The starting design was a nanobody (VHH) modelled against a Sphingomonas protein containing a peptidase S24/S26A/S26B/S26C domain, and it sat on a patch of strands and loops mainly through CDR2 and CDR3. All the structures and outcomes described here came from computation, and none was measured in an experiment.

Target sequence: MDDRQIIKAAWDAGRVTREQLAEALGVSVPSIGRLLREERQLKARERDAAFALIGVTKDIPEARRIPIIGLIAAGSWADAVQEPLGHTWTIKGGKNAFALRIDGDSMDRIALPGTSVVIDPDDRALLDGKQYAVMNELGEATFKTFRTDPARFEPASNNPRHKTITIGEDGFSIIGRAVEAVTDL

Starting nanobody: QVQLQESGGGLVQAGGSLRLSCAASGSISSFLSMGWYRQAPGKEREFVATIFDGGSTSYADSVKGRFTISRDNAKNTVYLQMNSLKPEDTAVYYCAVRPGGGWWPRKGPAYWGQGTQVTVSS

In silico complex, binder last:
Amino acid sequence: MDDRQIIKAAWDAGRVTREQLAEALGVSVPSIGRLLREERQLKARERDAAFALIGVTKDIPEARRIPIIGLIAAGSWADAVQEPLGHTWTIKGGKNAFALRIDGDSMDRIALPGTSVVIDPDDRALLDGKQYAVMNELGEATFKTFRTDPARFEPASNNPRHKTITIGEDGFSIIGRAVEAVTDL
Amino acid sequence: QVQLQESGGGLVQAGGSLRLSCAASGSISSFLSMGWYRQAPGKEREFVATIFDGGSTSYADSVKGRFTISRDNAKNTVYLQMNSLKPEDTAVYYCAVRPGGGWWPRKGPAYWGQGTQVTVSS
């Protein structure tokens, strides 16, 4: 869908006037007329201003600097964000993303120790085959793969000391979805 | 703070079908899981099916291929389509839900419905 067509639909619906568009875009009213007739191109600055005026929001990922925190035994990752180990850049994990440093073998089939794993704490939806940071009954944060039949969090590790968390049998909480692994070389 | 309203139970002949519904209302509007358990007379309550907020499902072996669970997140409603019903499926069926956040204890779902009777005649 052409962005000009989106703006024209808002104008056709009476949600905005040509004068309002002209003011928001910093152009003349005749220039808006040409825009609505698709007789000129829409510049990126003009699109952003028009979309803000008519209430259209694009969910465009931006690179953000996020904190790297260590393994948290007490599940107090919100406190740990105040004293990070460092920072990394990501376009994933949403506004509240943070990274957990892997300092053991809990995901050694997927990521090496010293890897930072980006966590989206606002994404707790369980999808088969996806990875999550979860807190166990001992207060330890661990990384698991969610599986069904039965519903469970399996370790992604060759070390047998990492146990499956079975939903309905074991206690847990979901910290968030693991969405990216970042390794400094 | 969650109220569960079950419907769709009843009497059906073997080989028939029923569709159970459970609507959740109250102060909690987001659920990690919604599902069904059943209890036949003189037996322990057993798991039937669950559906997670991401769409993943889990079924008891005894119902796989015959039962289908689904949910409508806008209505906070879970459904159980039960096909090819057998007399062994006769039980009280309970809706059960778990909220999305916080600590999950060892026991099963946090909220239970009152149950709806399903009777399958031979």
């Amino acid at each position: 869908m052409d962005d000009r067509q989106i703006i024209k639909a808002a104008w056709d619906a009476g949600r905005v006037t040509r004068e309002q568009l002209a003011e928001a875009l910093g152009v003349s009213v005749p220039s808006i007329g040409r825009l609505l007739r698709e007789e000129r191109q829409l510049k990126a600055r003009e699109r952003d201003a028009a979309f803000a005026l008519i209430g259209v929001t694009k969910d465009i990922p931006e690179a953000r600097r996020i904190p790297i925190i260590g393994l948290i035994a007490a599940g107090s990752w919100a406190d740990a964000v105040q004293e990070p180990l460092g920072h990394t850049w990501t376009i994933k994990g949403g506004k509240n993303a943070f990274a957990l440093r892997i300092d053991g073998d809990s995901m050694d089939r997927i990521a090496l120790p010293g890897t930072s794993v980006v966590i989206d704490p606002d994404d707790r939806a369980l999808l088969d085959g996806k990875q999550y940071a979860v807190m166990n009954e001992l207060g330890e944060a661990t990384f698991k793969t969610f599986r069904t039949d039965p519903a469970r969090f399996e370790p992604a590790s060759n070390n047998p000391r990492h146990k499956t968390i079975t939903i309905g049998e074991d206690g847990f909480s979901i910290i968030g979805r693991a969405v990216e692994a970042v390794t400094d070389l | 703070q969650v109220q569960l309203q079950e419907s769709g139970g009843g009497l059906v002949q073997a080989g028939g079908s029923l569709r159970l519904s459970c609507a959740a209302s109250g102060s909690i509007s987001s659920f990690l899981s919604m599902g069904w358990y059943r209890q036949a007379p003189g037996k322990e309550r057993e798991f039937v099916a669950t559906i997670f907020d991401g769409g993943s499902t889990s079924y008891a072996d005894s119902v796989k291929g015959r039962f289908t669970i689904s949910r409508d997140n806008a209505k906070n409603t879970v459904y159980l389509q039960m096909n090819s019903l057998k007399p062994e499926d006769t039980a009280v069926y309970y809706c059960a839900v778990r909220p999305g956040g916080g600590w999950w204890p060892r026991k099963g779902p946090a909220y239970w419905g009152q149950g709806t009777q399903v009777t399958v005649s031979s």

Residues are numbered sequentially along each chain, not by an antibody scheme. In CDR2, Phe52 packed against the target's Leu126, Phe146, Ala151 and Ile167, and Asp53 lay against its Ala125. The binder's Ser56 hydrogen-bonded to the backbone of target Asp128, while its Ser58 and Tyr59 bonded to target Asp149. From CDR1, Leu32 rested on the target's Ile174.

In CDR3, Trp103 covered target residues Met135 to Glu137 and Gly171 to Ser173. The binder's Trp104 packed on target Ile167 and Phe172 and made a backbone-to-backbone hydrogen bond with the latter. Its Arg106 formed salt bridges with the target's Glu137 and Asp170 and bonded to the backbone of Glu169. Each variant was compared with the working design, the best one so far.

The first variant, T57I, was predicted to bind more weakly. Thr57 in CDR2 had only grazed the target's Thr148 and Asp149, and with isoleucine, which swaps a hydroxyl for more hydrocarbon, the complex could not be placed reliably. Such marginal contacts did not explain the loss.

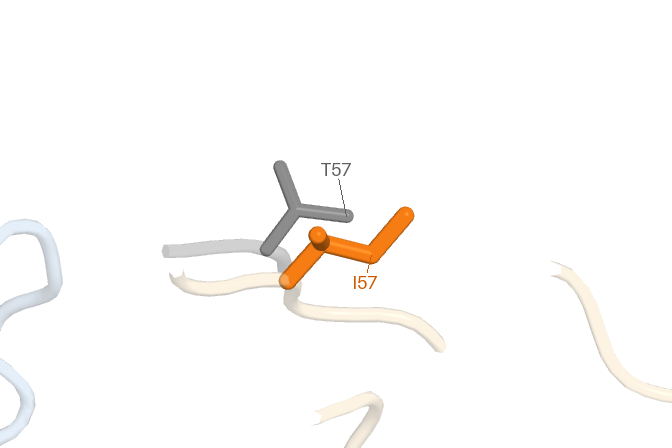
T57I, with no target residue near enough to draw; close-ups show the old side chain in gray, the new one in orange and target residues in blue. These views use one predicted model apiece and draw its polar contacts as dashes; the text counts only contacts that most of the models share.

The G54Q variant underperformed the working design in predicted binding. Gly54 in CDR2 lay lightly against the target loop from Ala125 to Leu127, and the variant had no dependable pose. Glycine may have suited this spot because it takes little room and allows tight backbone turns.

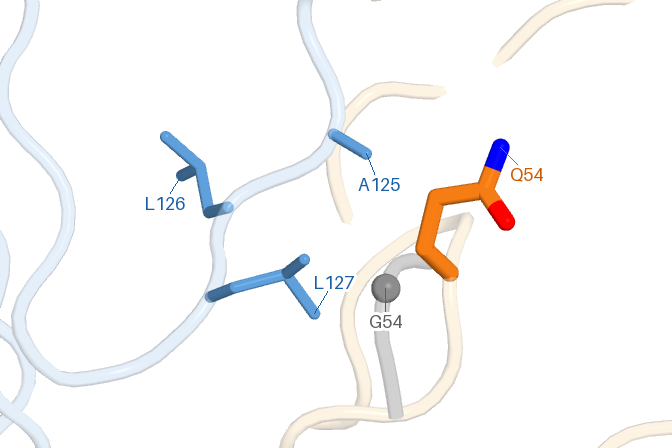
G54Q beside target Ala125, Leu126 and Leu127.

For S56V, the result was poorer computed binding. Valine has no hydroxyl to replace the hydrogen bond from Ser56 to the backbone of target Asp128. That loss was a plausible cause, although the variant's placement was too uncertain to confirm it.

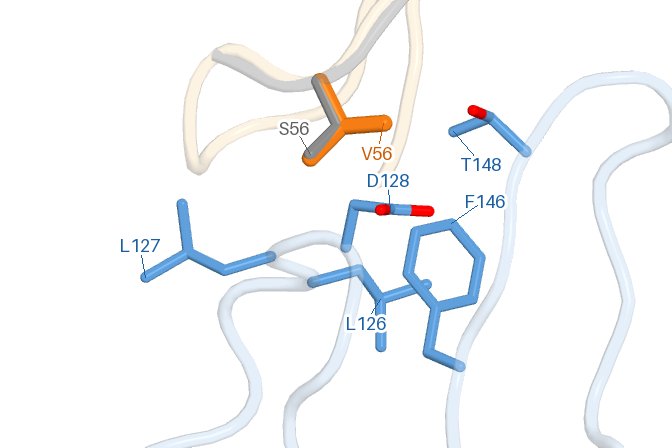
S56V, laid onto the earlier design's pose, near target Leu126, Leu127, Asp128, Phe146 and Thr148.

With S58H and P105A together, predicted binding weakened. Ser58 had bonded to both the side chain and the backbone of target Asp149, whereas Pro105 in CDR3 only brushed target Asp170 and Gly171. No trustworthy pose emerged. A bulky histidine might have spoiled the serine's bonds, or alanine might have loosened the loop.

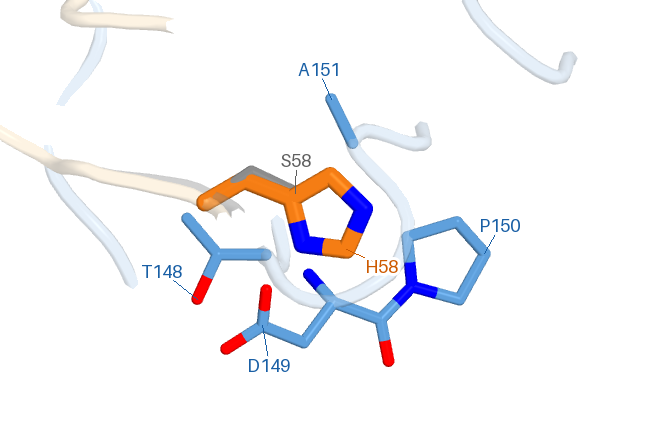
S58H, laid onto the earlier design's pose, near target Thr148, Asp149, Pro150 and Ala151.

Combining S56L with W103F likely made a looser binder, by the prediction. The pair removed the hydroxyl that reached target Asp128 and shrank the ring spanning the target's Met135 and Phe172 segments. The complex was left poorly defined, and either substitution could have been responsible.

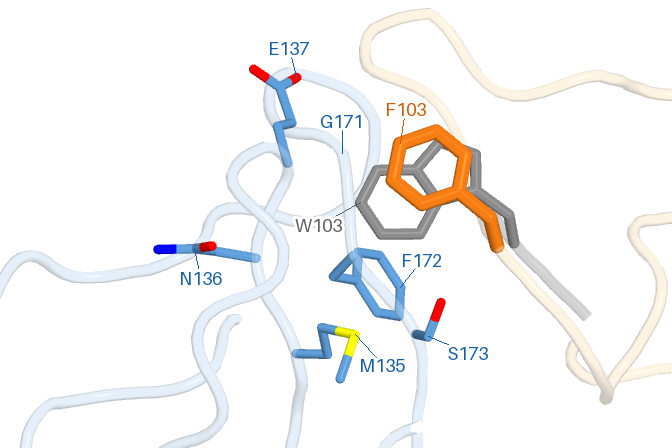
W103F among target Met135, Asn136, Glu137, Gly171, Phe172 and Ser173.

When W104L was applied, predicted binding went up. Leucine at this CDR3 position kept the backbone hydrogen bond and the packing with target Phe172, but gave up tryptophan's contact with target Ile167. The large ring was evidently dispensable, and a smaller hydrophobic group may have fitted more easily. This variant became the working design.

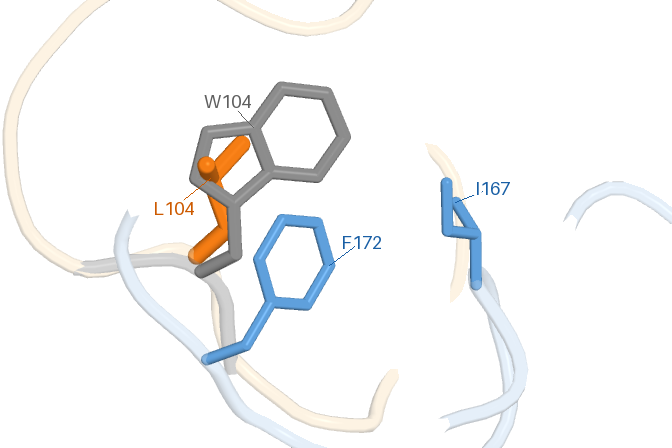
W104L beside target Ile167 and Phe172.

Next came L32Q, for which computed affinity fell sharply. In the working design, Leu32 packed on the target's Leu126, and with glutamine no convincing pose was found. Placing a polar amide against this hydrophobic surface was probably costly.

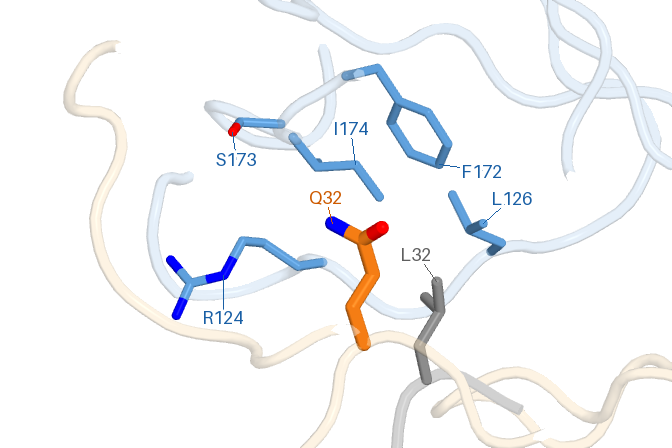
L32Q near target Arg124, Leu126, Phe172, Ser173 and Ile174.

The variant carrying R98T and L104G roughly matched the working design in predicted binding. In CDR3, Thr98 lost arginine's packing on target Ile167, and Gly104 kept only the backbone bond to target Phe172. Elsewhere, the binder's Leu32 gained packing on Phe172, perhaps compensating, while its Arg106 stopped packing on target Asp170. The backbone bond thus needed no side chain at position 104. Neither substitution was kept.

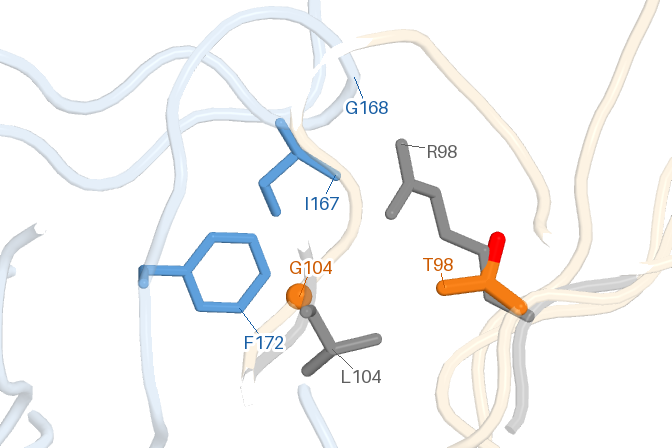
L104G and R98T with target Ile167, Gly168 and Phe172.

For D53M with G55N, the verdict was much poorer predicted binding. Asp53 and Gly55 had made only glancing contact with the target's Ala125 and Leu126, respectively, and the variant could not be positioned with confidence. A long methionine or the loss of a flexible glycine could have disturbed the CDR2 turn, but the two were not separated.

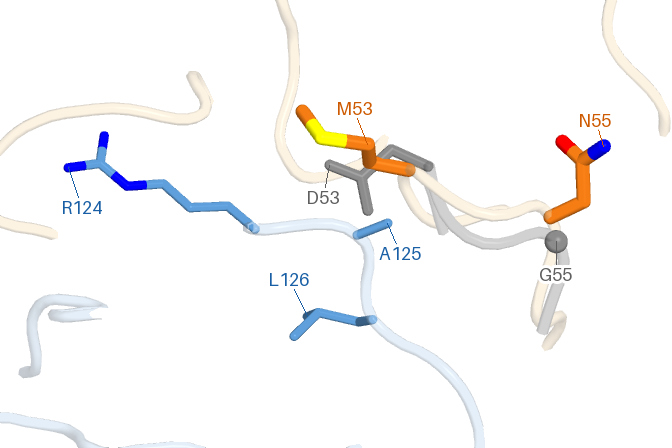
D53M and G55N beside target Arg124, Ala125 and Leu126.

With P105T, modelled binding weakened, and the pose became uncertain. Pro105 had scarcely touched target Asp170 and Gly171. Since both variants lacking this proline fared worse, its rigid ring may have mattered for shaping the loop between the binder's Leu104 and Arg106.

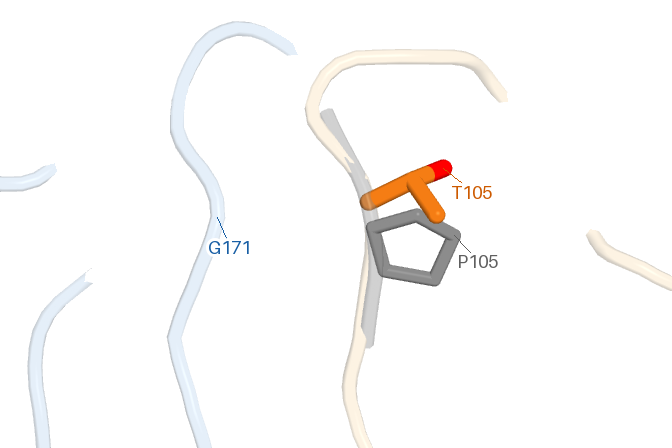
P105T near target Gly171.

G100R was also predicted to give a looser binder. Gly100 in CDR3 just reached the target's Arg124, so the substitution may have brought like charges together. With no reliable pose, that remained a conjecture.

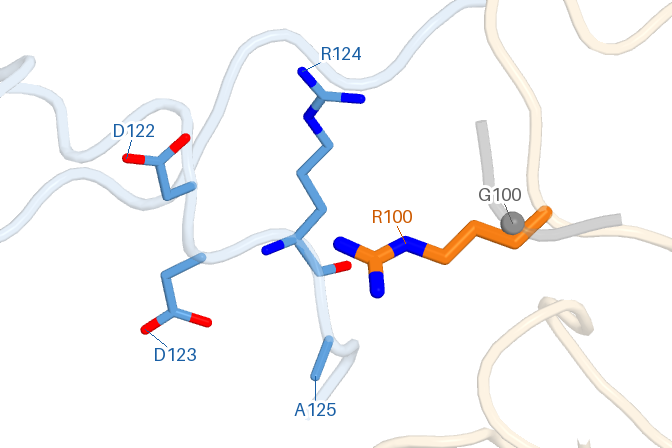
G100R near target Asp122, Asp123, Arg124 and Ala125.

When D53N and G108A were applied, predicted binding rose by a large margin. Asp53 had been only just in contact with target Ala125, but Asn53 packed on it and hydrogen-bonded to the backbone of target Arg124 and Leu126. Unlike a carboxylate, an amide can donate hydrogen bonds as well as accept them, which suits exposed backbone. In CDR3, Ala108 made no lasting contact where glycine had skimmed target Gly168. The contacts pointed toward Asn53, but neither substitution was tested alone. Both entered the working design.

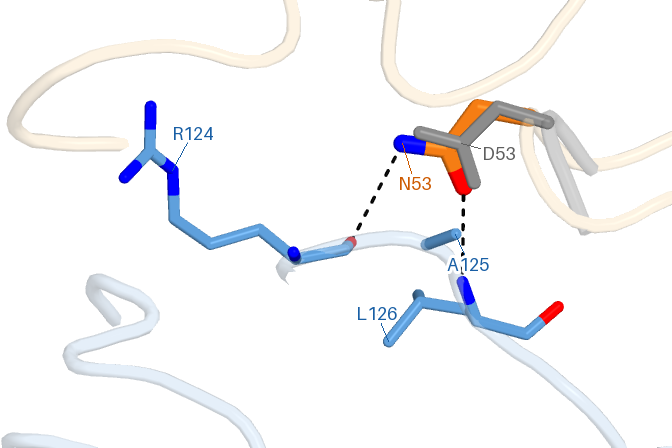
D53N beside target Arg124, Ala125 and Leu126.

For T57I with G100L, computed affinity stayed about level. Ile57 lay at the fringe of target Thr148 and Asp149. Leu100 packed on target Arg124, where glycine by now had no steady contact, while the binder's Arg106 lost its backbone-to-backbone bond with target Glu169. T57I alone had fared worse earlier, so either Leu100 offset it or the changed background tolerated it. The pair was not kept.

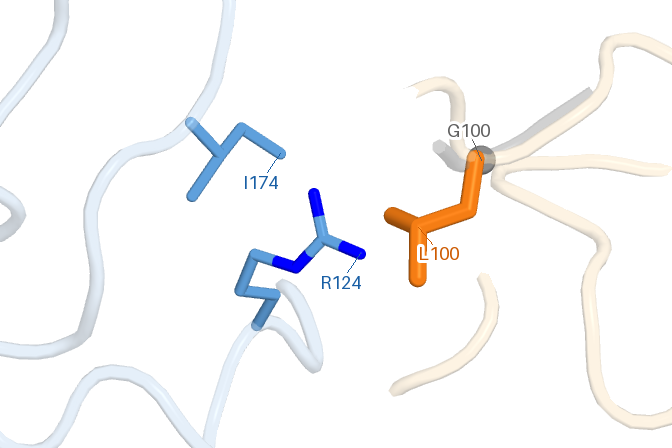
G100L near target Arg124 and Ile174.

The R98K variant paralleled the working design in predicted binding. Lysine retained the positive charge but traded packing on target Ile167 for a faint contact with target Gly168, and the backbone-to-backbone bond between binder Arg106 and target Glu169 was again absent. These losses seemed to cost little, and the working design stayed unchanged.

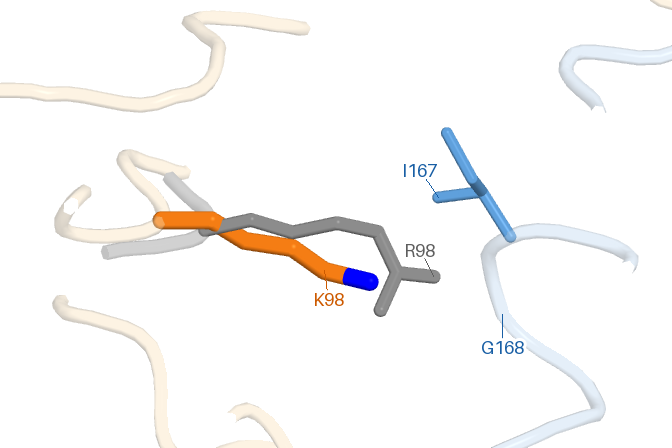
R98K near target Ile167 and Gly168.

For R98L, the outcome was improved predicted binding. Leu98 touched target Ile167 only lightly, and the binder's Arg106 lost both its backbone-to-backbone bond with target Glu169 and its packing on Asp170. The contacts therefore did not account for the gain. An uncharged, hydrophobic residue may have suited the loop better than arginine or lysine. R98L was carried forward.

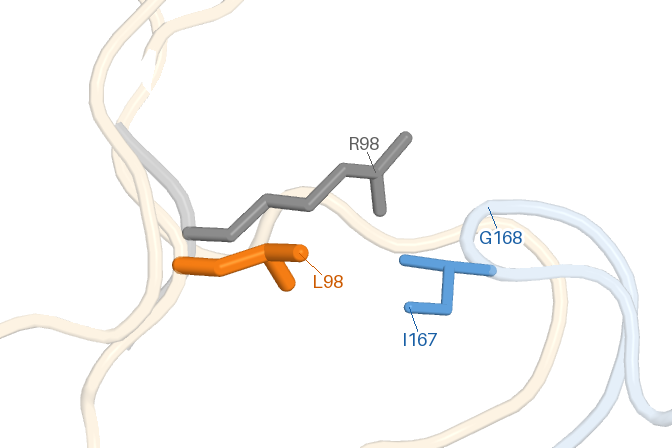
R98L near target Ile167 and Gly168.

With G102P and P109K, both in CDR3, predicted binding weakened greatly. Gly102 had grazed target Phe172 and Ser173, and Pro102 made a backbone hydrogen bond to Ser173. Position 109 had no steady target contact before or after, but the binder's Leu32 lost its packing on Phe172. Adding one proline and removing another may have reshaped the loop at a cost that outweighed the new bond. Both substitutions were dropped.

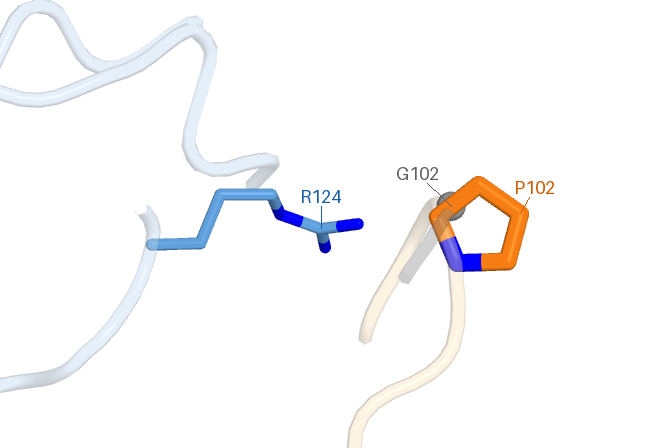
G102P with target Arg124.

The best design overall carried D53N, R98L, W104L and G108A. It was predicted to bind far better than the start, with moderate confidence in the modelled interface.

Final nanobody: QVQLQESGGGLVQAGGSLRLSCAASGSISSFLSMGWYRQAPGKEREFVATIFNGGSTSYADSVKGRFTISRDNAKNTVYLQMNSLKPEDTAVYYCAVLPGGGWLPRKAPAYWGQGTQVTVSS

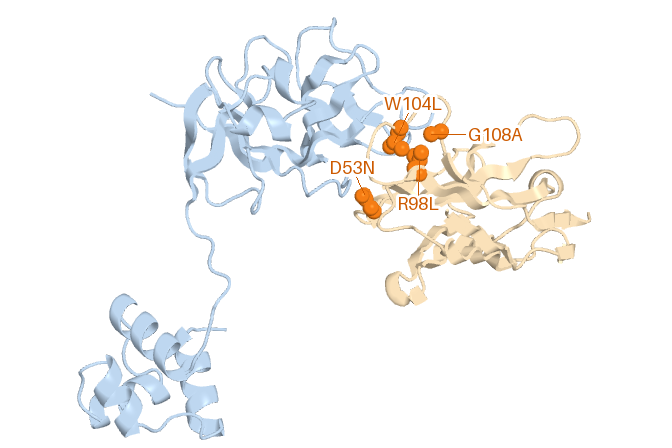
The whole final complex, with the target in pale blue, the binder in pale orange and the side chains that differ from the start as orange spheres.

Against this target, the predictions favored hydrophobic packing bordered by hydrogen bonds, many to the target's backbone. The packing came from the binder's Leu32 on target Leu126 and Phe172, Phe52 on Leu126, Phe146 and Ala151, and Trp103 across Met135 to Glu137 and Gly171 to Ser173. Position 104 supplied a backbone bond to target Phe172, with leucine preferred to tryptophan, and position 98 did best with leucine despite little contact.

On the polar side, the favored design had an amide at position 53 for the backbone of target Arg124 and Leu126, and small hydroxyl side chains at 56 and 58 for target Asp128 and Asp149. The binder's Tyr59 backbone and framework Lys64 also met Asp149, and its Arg106 kept a salt bridge with target Glu137.

The predictions argued against glutamine at binder positions 32 and 54, a hydrophobic residue at 56, arginine at 100 and replacement of Pro105. The pairs D53M with G55N and G102P with P109K were especially unfavorable, suggesting that loop residues with little direct contact still deserved care.